# Antibody Fv variants against the toxin RelE

The target is the bacterial addiction module toxin RelE.

Target sequence: MQRRGELLPRARKDLEALPLSIQDQIIAKIELLRDFPELGPAMVDAFQGYRAILAAKNSYRVVYRILADDLVEVAYIRQCARQTRLRLVRGKE

Starting Fv, with heavy (H:) and light (L:) chains each numbered sequentially: VH: EVQLVQSGAEVKKPGESLKISCKGSGYNIRLYWIAWVRQMPGKGLEWMGMIRTSSSTTRYSPSFQGQVTISADKSITTAYLQWSSLKASDTAMYYCARDDFIGFRSLDYWGQGTLVTVSS VL: DIVMTQTPLSSPVTLGQPASISCRSSQSKNPEIFKRFLSWLQQRPGQPPRLLIYKASNRESGVPDRFSGSGAGTDFTLKISRVEAEDVGVYYCMQSMKSPPTFGGGTKVEIK

The predicted pose of the binder on its target:
């Protein structure tokens, strides 16, 4: 039993702006979320209720949520800054 | 312009093989699947399966699993539907249609159809 | 598989009069999500189907405003406010929420 995913308009625009090889890698990860929707860790604070998973060698963050009946809704896709990504370790600025 | 162009009509005998094609153009092939839909004479529409031409990932309706093969050639953005051994009951119009990979607009553009006639 | 049931099977209509087509889904869970994947197709005689309405009520580009879709839960309706000769054909509802996508049996609209 397999459910469709959804790309919200922001996420679709984000994806279409990326190089084609990156699009393939992100799409593959999104397909994985359809089978394993809880794979991405839950987000906190202002993004409560959303999850994020990394794609394309951790260069991009796919932000999504799980709706009723395990539908995956992708809200946006953001490039991870390399230095910012390295500073996401708690308390190390 | 989005276009789906199918191969021409076919007249075949039972037991023969057949491969029909659907060439897509004018859109981002990474965001879409090509679905195959059967319409038997005087009947409604039946979803057979789909393929993402960029990756060759395929999915079949349970009713058509093992009955047909869906394949693609990414280099020419073409999807294929094929039978190894046709039956008279395969006589139908076969459409390809574009399906939004992750979205709301399923089967938004259709090919012109390929009529397949299987008779002895 | 989700069963889509259309009524009527045939809808003969006088030019300029309204037509109304019903579609009922065997899927009763998650109605606000399900309607996002409810579509209507038009197949004119001798032509391939074309997408008419998506998300239950959104007209596809180039579809005249005399076509409208509505519905919630398991019950959906396509209305043609003033039938024109070019509207003759068969109309199908379709769900694409669950695999495999499934179609209603079709409703033939014809001029009487």
């Amino acid at each position: 039993m397999q459910r469709r995913g959804e790309l919200l308009p922001r996420a679709r625009k984000d994806l279409e702006a990326l190089p084609l090889s990156i699009q393939d890698q992100i799409i593959a990860k999104i397909e994985l979320l359809r089978d394993f929707p809880e794979l991405g860790p839950a987000m906190v604070d202002a993004f409560q209720g959303y999850r994020a998973i990394l794609a394309a060698k951790n260069s991009y963050r796919v932000v999504y949520r799980i709706l009723a009946d395990d539908l995956v809704e992708v809200a946006y896709i953001r490039q991870c800054a390399r230095q910012t990504r390295l500073r996401l370790v708690r308390g190390k600025e | 312009e989005v276009q789906l162009v199918q191969s021409g009509a076919e007249v075949k005998k039972p037991g023969e093989s057949l491969k029909i094609s659907c060439k897509g153009s004018g859109y981002n092939i990474r965001l879409y699947w090509i679905a195959w839909v059967r319409q038997m004479p005087g009947k409604g529409l039946e979803w057979m399966g789909m393929i993402r031409t960029s990756s060759s990932t395929t999915r079949y309706s349970p009713s058509f699993q093992g009955q047909v093969t869906i394949s693609a050639d990414k280099s020419i953005t073409t999807a294929y539907l094929q039978w190894s051994s046709l039956k008279a009951s395969d006589t139908a119009m076969y459409y390809c249609a574009r399906d939004d990979f992750i979205g709301f607009r399923s089967l938004d553009y259709w090919g012109q159809g390929t009529l397949v006639t299987v008779s002895s | 598989d989700i069963v889509m049931t259309q009524t009527p099977l045939s809808s003969p209509v006088t030019l300029g009069q309204p037509a109304s087509i019903s579609c009922r889904s065997s899927q009763s869970k998650n109605p606000e999500i399900f309607k996002r994947f409810l579509s209507w197709l038009q197949q004119r005689p001798g032509q391939p189907p074309r997408l008419l309405i998506y998300k239950a009520s959104n007209r596809e580009s180039g579809v005249p405003d005399r076509f409208s879709g509505s519905g919630a839960g398991t019950d959906f309706t396509l209305k043609i406010s003033r039938v024109e000769a070019e509207d003759v054909g068969v109309y199908y509802c379709m769900q694409s929420m669950k695999s495999p996508p499934t179609f209603g049996g079709g409703t033939k609209v014809e001029i009487k």

Every complex described here is a computed model, and every binding outcome is a prediction drawn from those models rather than a measurement.

1. L:R36N comes out level with the starting design in the prediction. In CDR-L1, L:R36 forms salt bridges with the target's strand residues E6 and E73 (target residues carry no prefix). The shorter, neutral asparagine makes no lasting contact, while H:F101 picks up I30 and L:S99 picks up Q2. Either the salt bridges contribute little overall or the new packing offsets their loss. The starting design remains the incumbent.

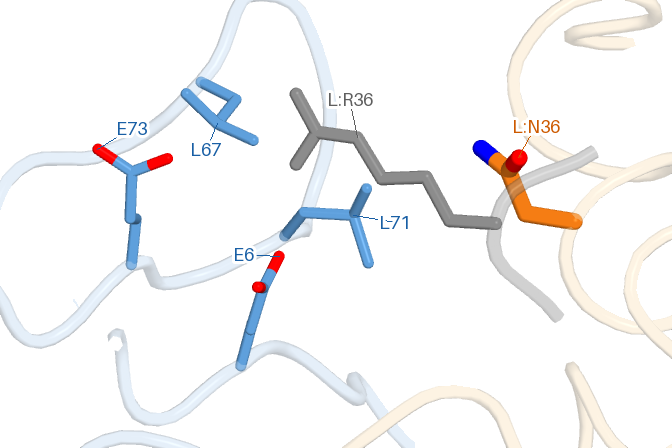
L:R36N is shown with E6, L67, L71 and E73, with the old side chain in gray, the new one in orange and target residues in blue. Throughout, dashed lines are the polar contacts of just the one model drawn; the text goes by what most predictions agree on, which may be fewer bonds.

2. H:R30T has essentially no predicted effect. This CDR-H1 arginine lies against L20, Q23 and D24, with a hydrogen bond to the L20 backbone and a salt bridge to D24. Threonine reaches only Q23, which it touches and hydrogen-bonds. A compact polar contact seems to serve this helical patch about as well as a long charged side chain. The incumbent is unchanged.

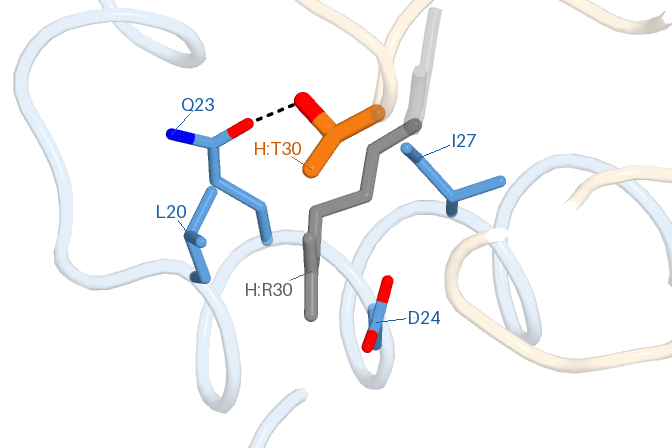
H:R30T is shown beside target residues L20, Q23, D24 and I27.

3. H:I102L outperforms the incumbent in silico. Isoleucine at this CDR-H3 position rests against G5, E6, L7 and I30 and shares a backbone-to-backbone hydrogen bond with L7. Leucine keeps that bond and the packing with G5 and L7, and its backbone gains a hydrogen bond to R12. Moving the side-chain branch one carbon outward may let the loop settle more comfortably along the target strand. This variant becomes the incumbent.

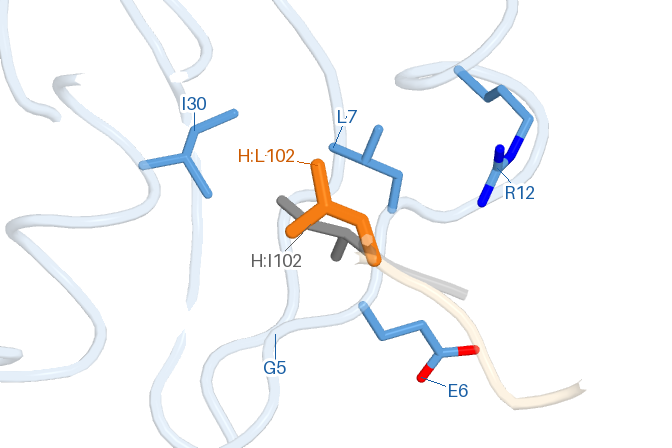
H:I102L appears with target residues G5, E6, L7, R12 and I30.

4. H:D100Y leaves predicted affinity about where it was. The CDR-H3 aspartate makes a salt bridge with R12 and a backbone hydrogen bond to R4. Tyrosine gives these up to lean on L7 and R12, and neighbouring H:F101 gains contact with L7 and L15. This looks like an even exchange of polar bonding for packing, and the substitution is not carried forward.

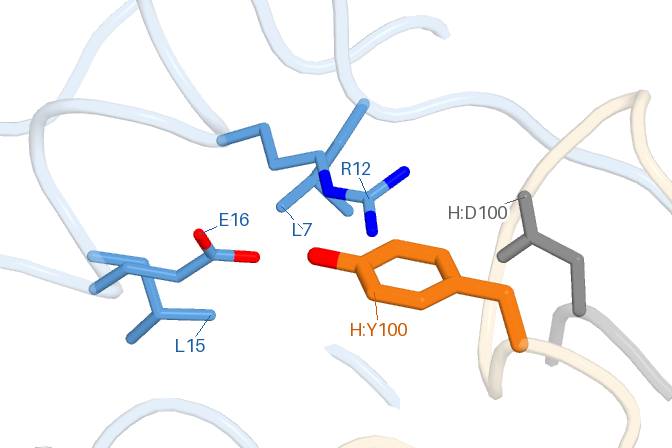
H:D100Y is drawn with target residues L7, R12, L15 and E16.

5. With H:F104N, the modelled interface improves. Phenylalanine in CDR-H3 presses a nonpolar ring against E6, whereas asparagine hydrogen-bonds to it, which probably suits a charged carboxylate better. The H:F101 backbone also gains a bond to R4, while L:F37 now touches E6 and L:M97 touches R4. The improvement comes despite the loss of the H:R52–E31 and H:D99–R4 salt bridges and of H:F101 packing against E31. The incumbent now carries H:I102L and H:F104N.

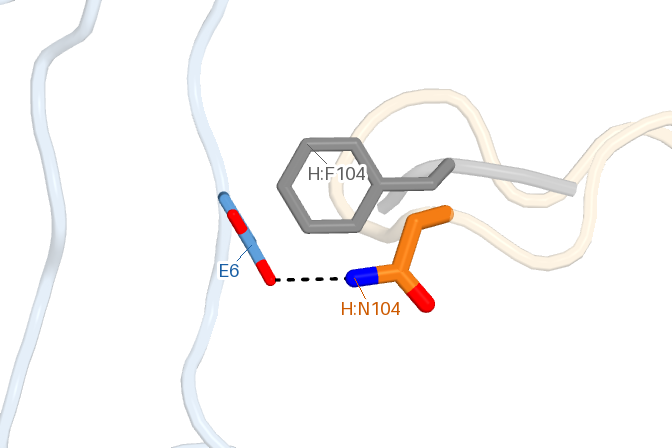
H:F104N is shown next to target residue E6.

6. H:G103A comes out behind in the prediction. The CDR-H3 glycine bonds to R4 through its backbone, but alanine only grazes L7 and R12, and the backbone bonds from H:D100 and H:F101 to R4 vanish as well. Gains elsewhere, including H:R52–E31 and L:K55–E6 salt bridges, do not compensate. Glycine can adopt backbone angles that are costly for other residues, so even a methyl group may disturb the loop's fit around R4. The incumbent keeps glycine.

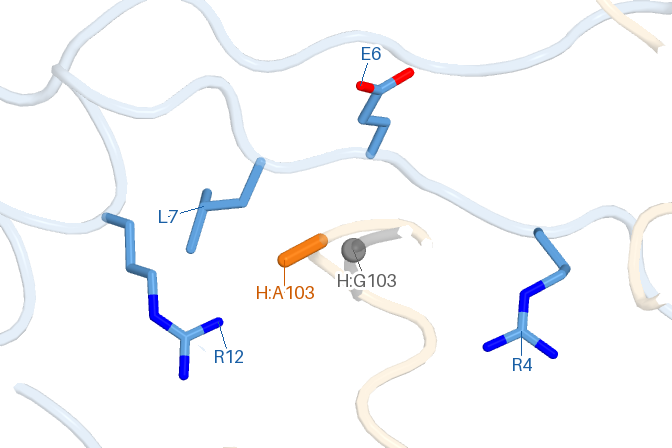
H:G103A appears among target residues R4, E6, L7 and R12.

7. H:G103S underperforms the incumbent in silico. Serine preserves this position's backbone bond to R4, yet H:F101 loses its own and packs against I27, I30 and E31. L:M97 also loses contact with R4. A side chain here thus seems to unsettle the surrounding loop even when the local bond survives. The substitution is dropped.

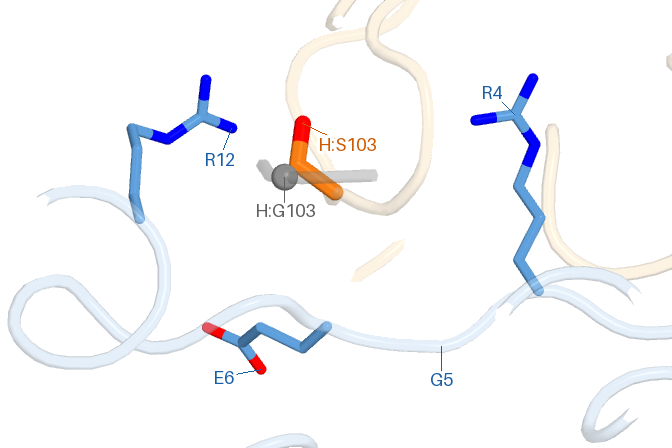
H:G103S is drawn with target residues R4, G5, E6 and R12.

8. H:W33Y is expected to enhance affinity greatly. The CDR-H1 tryptophan has no stable contact with the target, while tyrosine hydrogen-bonds to the helix residue E31. Around it, H:R52 regains its salt bridge to E31, H:F101 packs against E31 instead of R34, and H:L31 reaches I27. The positive charge of H:R59 also no longer sits close to R34. The smaller ring and its hydroxyl plausibly let this whole region seat against the helix. H:W33Y joins H:I102L and H:F104N in the incumbent.

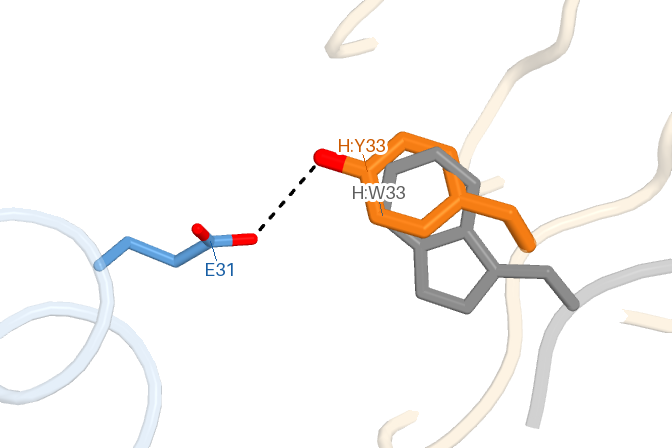
H:W33Y is shown beside target residue E31.

9. For H:Y32Q, the predicted effect is negative. This CDR-H1 tyrosine merely brushes R12, glutamine makes no persistent contact, and the H:L102 backbone picks up a bond to R12. These contacts do not explain the decline, though the ring might help support the binder's own loops. Tyrosine stays.

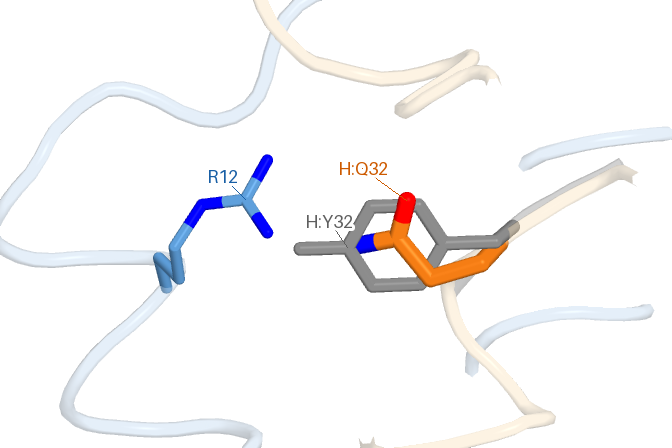
H:Y32Q appears with target residue R12.

10. With H:G103H, the modelled interface deteriorates sharply. Histidine touches R4 and hydrogen-bonds to it, replacing glycine's backbone bond. However, H:D100 and H:F101 lose their backbone bonds to R4, and H:L102 loses its backbone pairing with L7. New helix contacts from H:Y33 and H:F101 do not make up for this. The bulky ring probably pushes CDR-H3 out of position along the strand, and the incumbent stands.

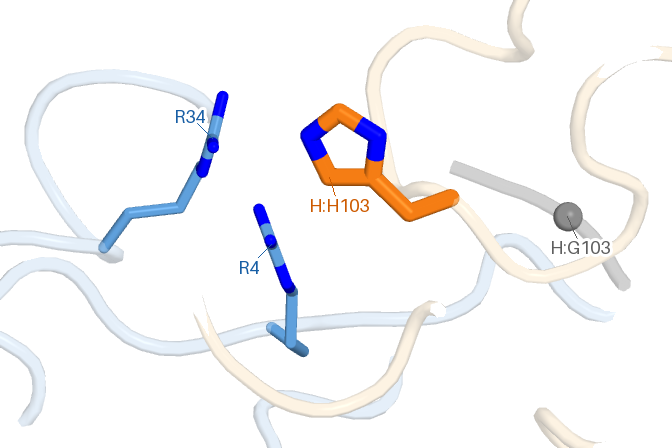
H:G103H is shown with target residues R4 and R34, with the old binder superimposed on the new pose.

11. H:F101I falls far behind the incumbent in the prediction. Phenylalanine links strand and helix, bonding to R4 through its backbone while lying against E31. Isoleucine instead touches I27 and directs a backbone bond to R34, and L:F37 loses contact with E6. Although other contacts appear, including an H:D99–R4 salt bridge, a β-branched side chain apparently cannot hold CDR-H3 as the flat ring does. Phenylalanine is retained.

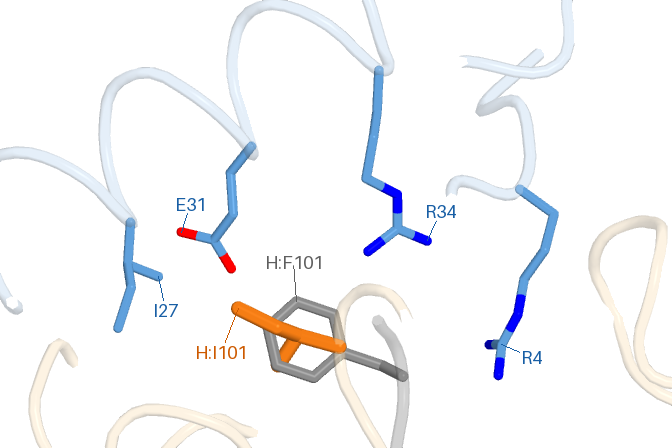
H:F101I is drawn among target residues R4, I27, E31 and R34.

12. H:N104H performs on a par with the incumbent in silico. Histidine keeps the hydrogen bond to E6 and adds packing there, while L:F37 loses its E6 contact and the H:L102 backbone bonds to R12. Taken with variant 5, this suggests that hydrogen bonding to E6 matters more here than side-chain size. The incumbent keeps asparagine.

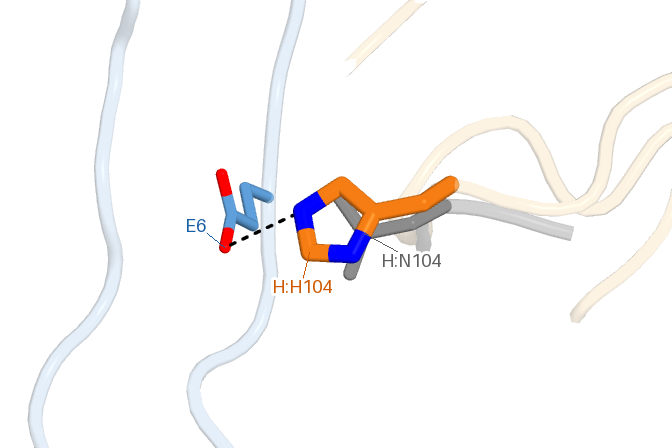
H:N104H is shown next to target residue E6.

13. L:M97R is expected to reduce affinity. Methionine in CDR-L3 simply rests against D70. Arginine forms a salt bridge with D69 and hydrogen bonds to the backbones of R4 and D69, but it also lies against the like-charged R3. Meanwhile D70 loses its hydrogen bond from L:N30 and its salt bridge with L:K98. Repulsion and the lost hold on D70 probably outweigh the new bonds, so a residue can gain contacts while the interface as a whole suffers. Methionine stays.

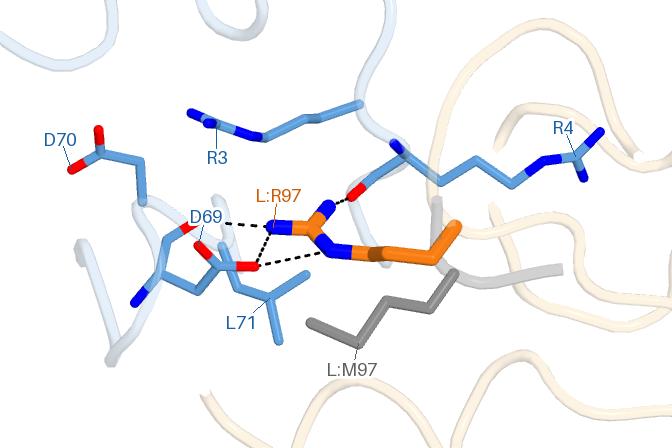
L:M97R appears with target residues R3, R4, D69, D70 and L71.

14. The predicted effect of H:G103T is strongly negative. Threonine makes its own hydrogen bond to R4, but the backbone bonds to R4 from H:D100, H:F101 and the former glycine are gone, and H:L31 leaves I27. Alanine, serine, histidine and threonine all cost H:F101 its bond to R4, and the bulky or β-branched ones fare worst. This pattern suggests a loop shape with little room for any side chain, and glycine remains.

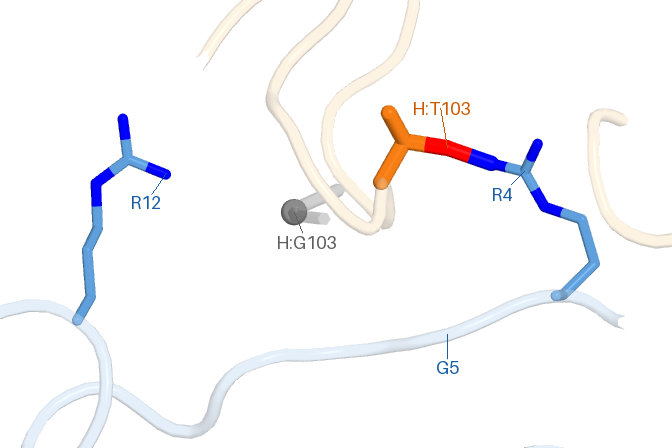
H:G103T is drawn with target residues R4, G5 and R12.

15. L:R36E underperforms by a wide margin in silico. Glutamate loses arginine's salt bridges to E6 and E73 and finds no stable partner. The H:N104–E6, H:F101–R4 and L:N30–D70 hydrogen bonds also disappear, though CDR-H3 gains some packing. Neutral asparagine is tolerated here in variant 1, albeit in the starting design, so the likelier cause is the negative charge introduced beside an acidic patch. The incumbent keeps arginine.

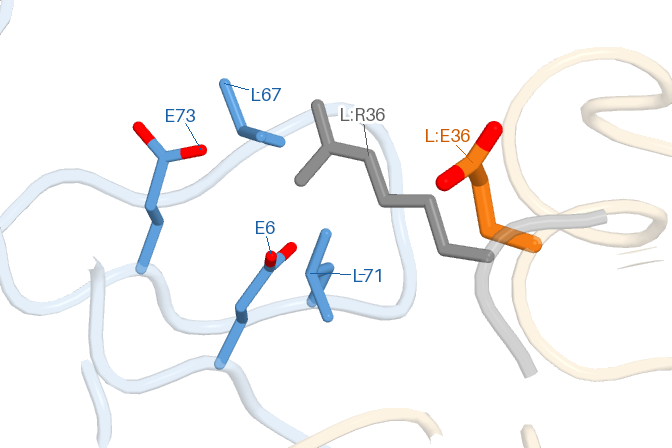
L:R36E is shown with target residues E6, L67, L71 and E73.

The best design overall is variant 8, which combines H:W33Y, H:I102L and H:F104N. It comes out far ahead of the starting design in the prediction, and its interface is modelled with confidence.

Final sequence: VH: EVQLVQSGAEVKKPGESLKISCKGSGYNIRLYYIAWVRQMPGKGLEWMGMIRTSSSTTRYSPSFQGQVTISADKSITTAYLQWSSLKASDTAMYYCARDDFLGNRSLDYWGQGTLVTVSS VL: DIVMTQTPLSSPVTLGQPASISCRSSQSKNPEIFKRFLSWLQQRPGQPPRLLIYKASNRESGVPDRFSGSGAGTDFTLKISRVEAEDVGVYYCMQSMKSPPTFGGGTKVEIK

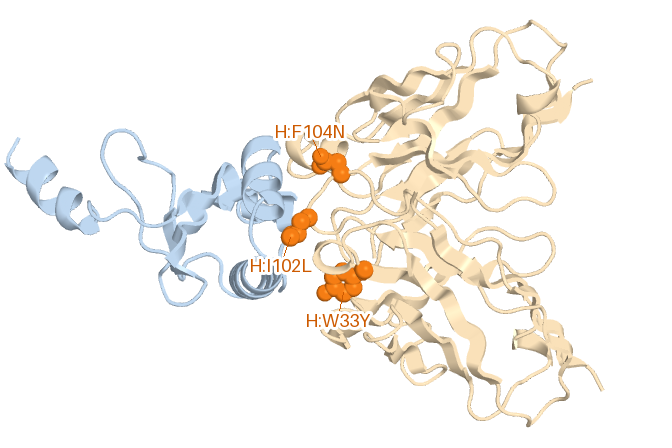
The whole final complex is shown with the target in pale blue, the binder in pale orange and the side chains that differ from the start as orange spheres.

Against RelE, the predictions favor a CDR-H3 whose backbone fits the strand from R4 to L7. The backbones of H:D100, H:F101 and H:G103 bond to R4, as does that of L:S96, while H:L102 pairs with L7. Among the residues compared, this arrangement does best with phenylalanine at H:101, leucine at H:102, glycine at H:103, and a hydrogen-bonding partner for E6, asparagine or histidine, at H:104.

On the helical side, the models favor tyrosine at H:33, which engages E31 alongside H:R52, and tyrosine at H:32, for reasons the contacts leave open. The light chain covers L71 with the hydrophobic L:I33 and L:F37, and holds D70 with L:N30, L:M97 and L:K98. Some salt bridges appear replaceable, since H:R30T, H:D100Y and L:R36N each change little. The predictions argue against adding a side chain at H:103, trading the ring at H:101 for a β-branched residue, placing a positive charge at L:97 beside R3, or placing a negative charge at L:36 near E6 and E73.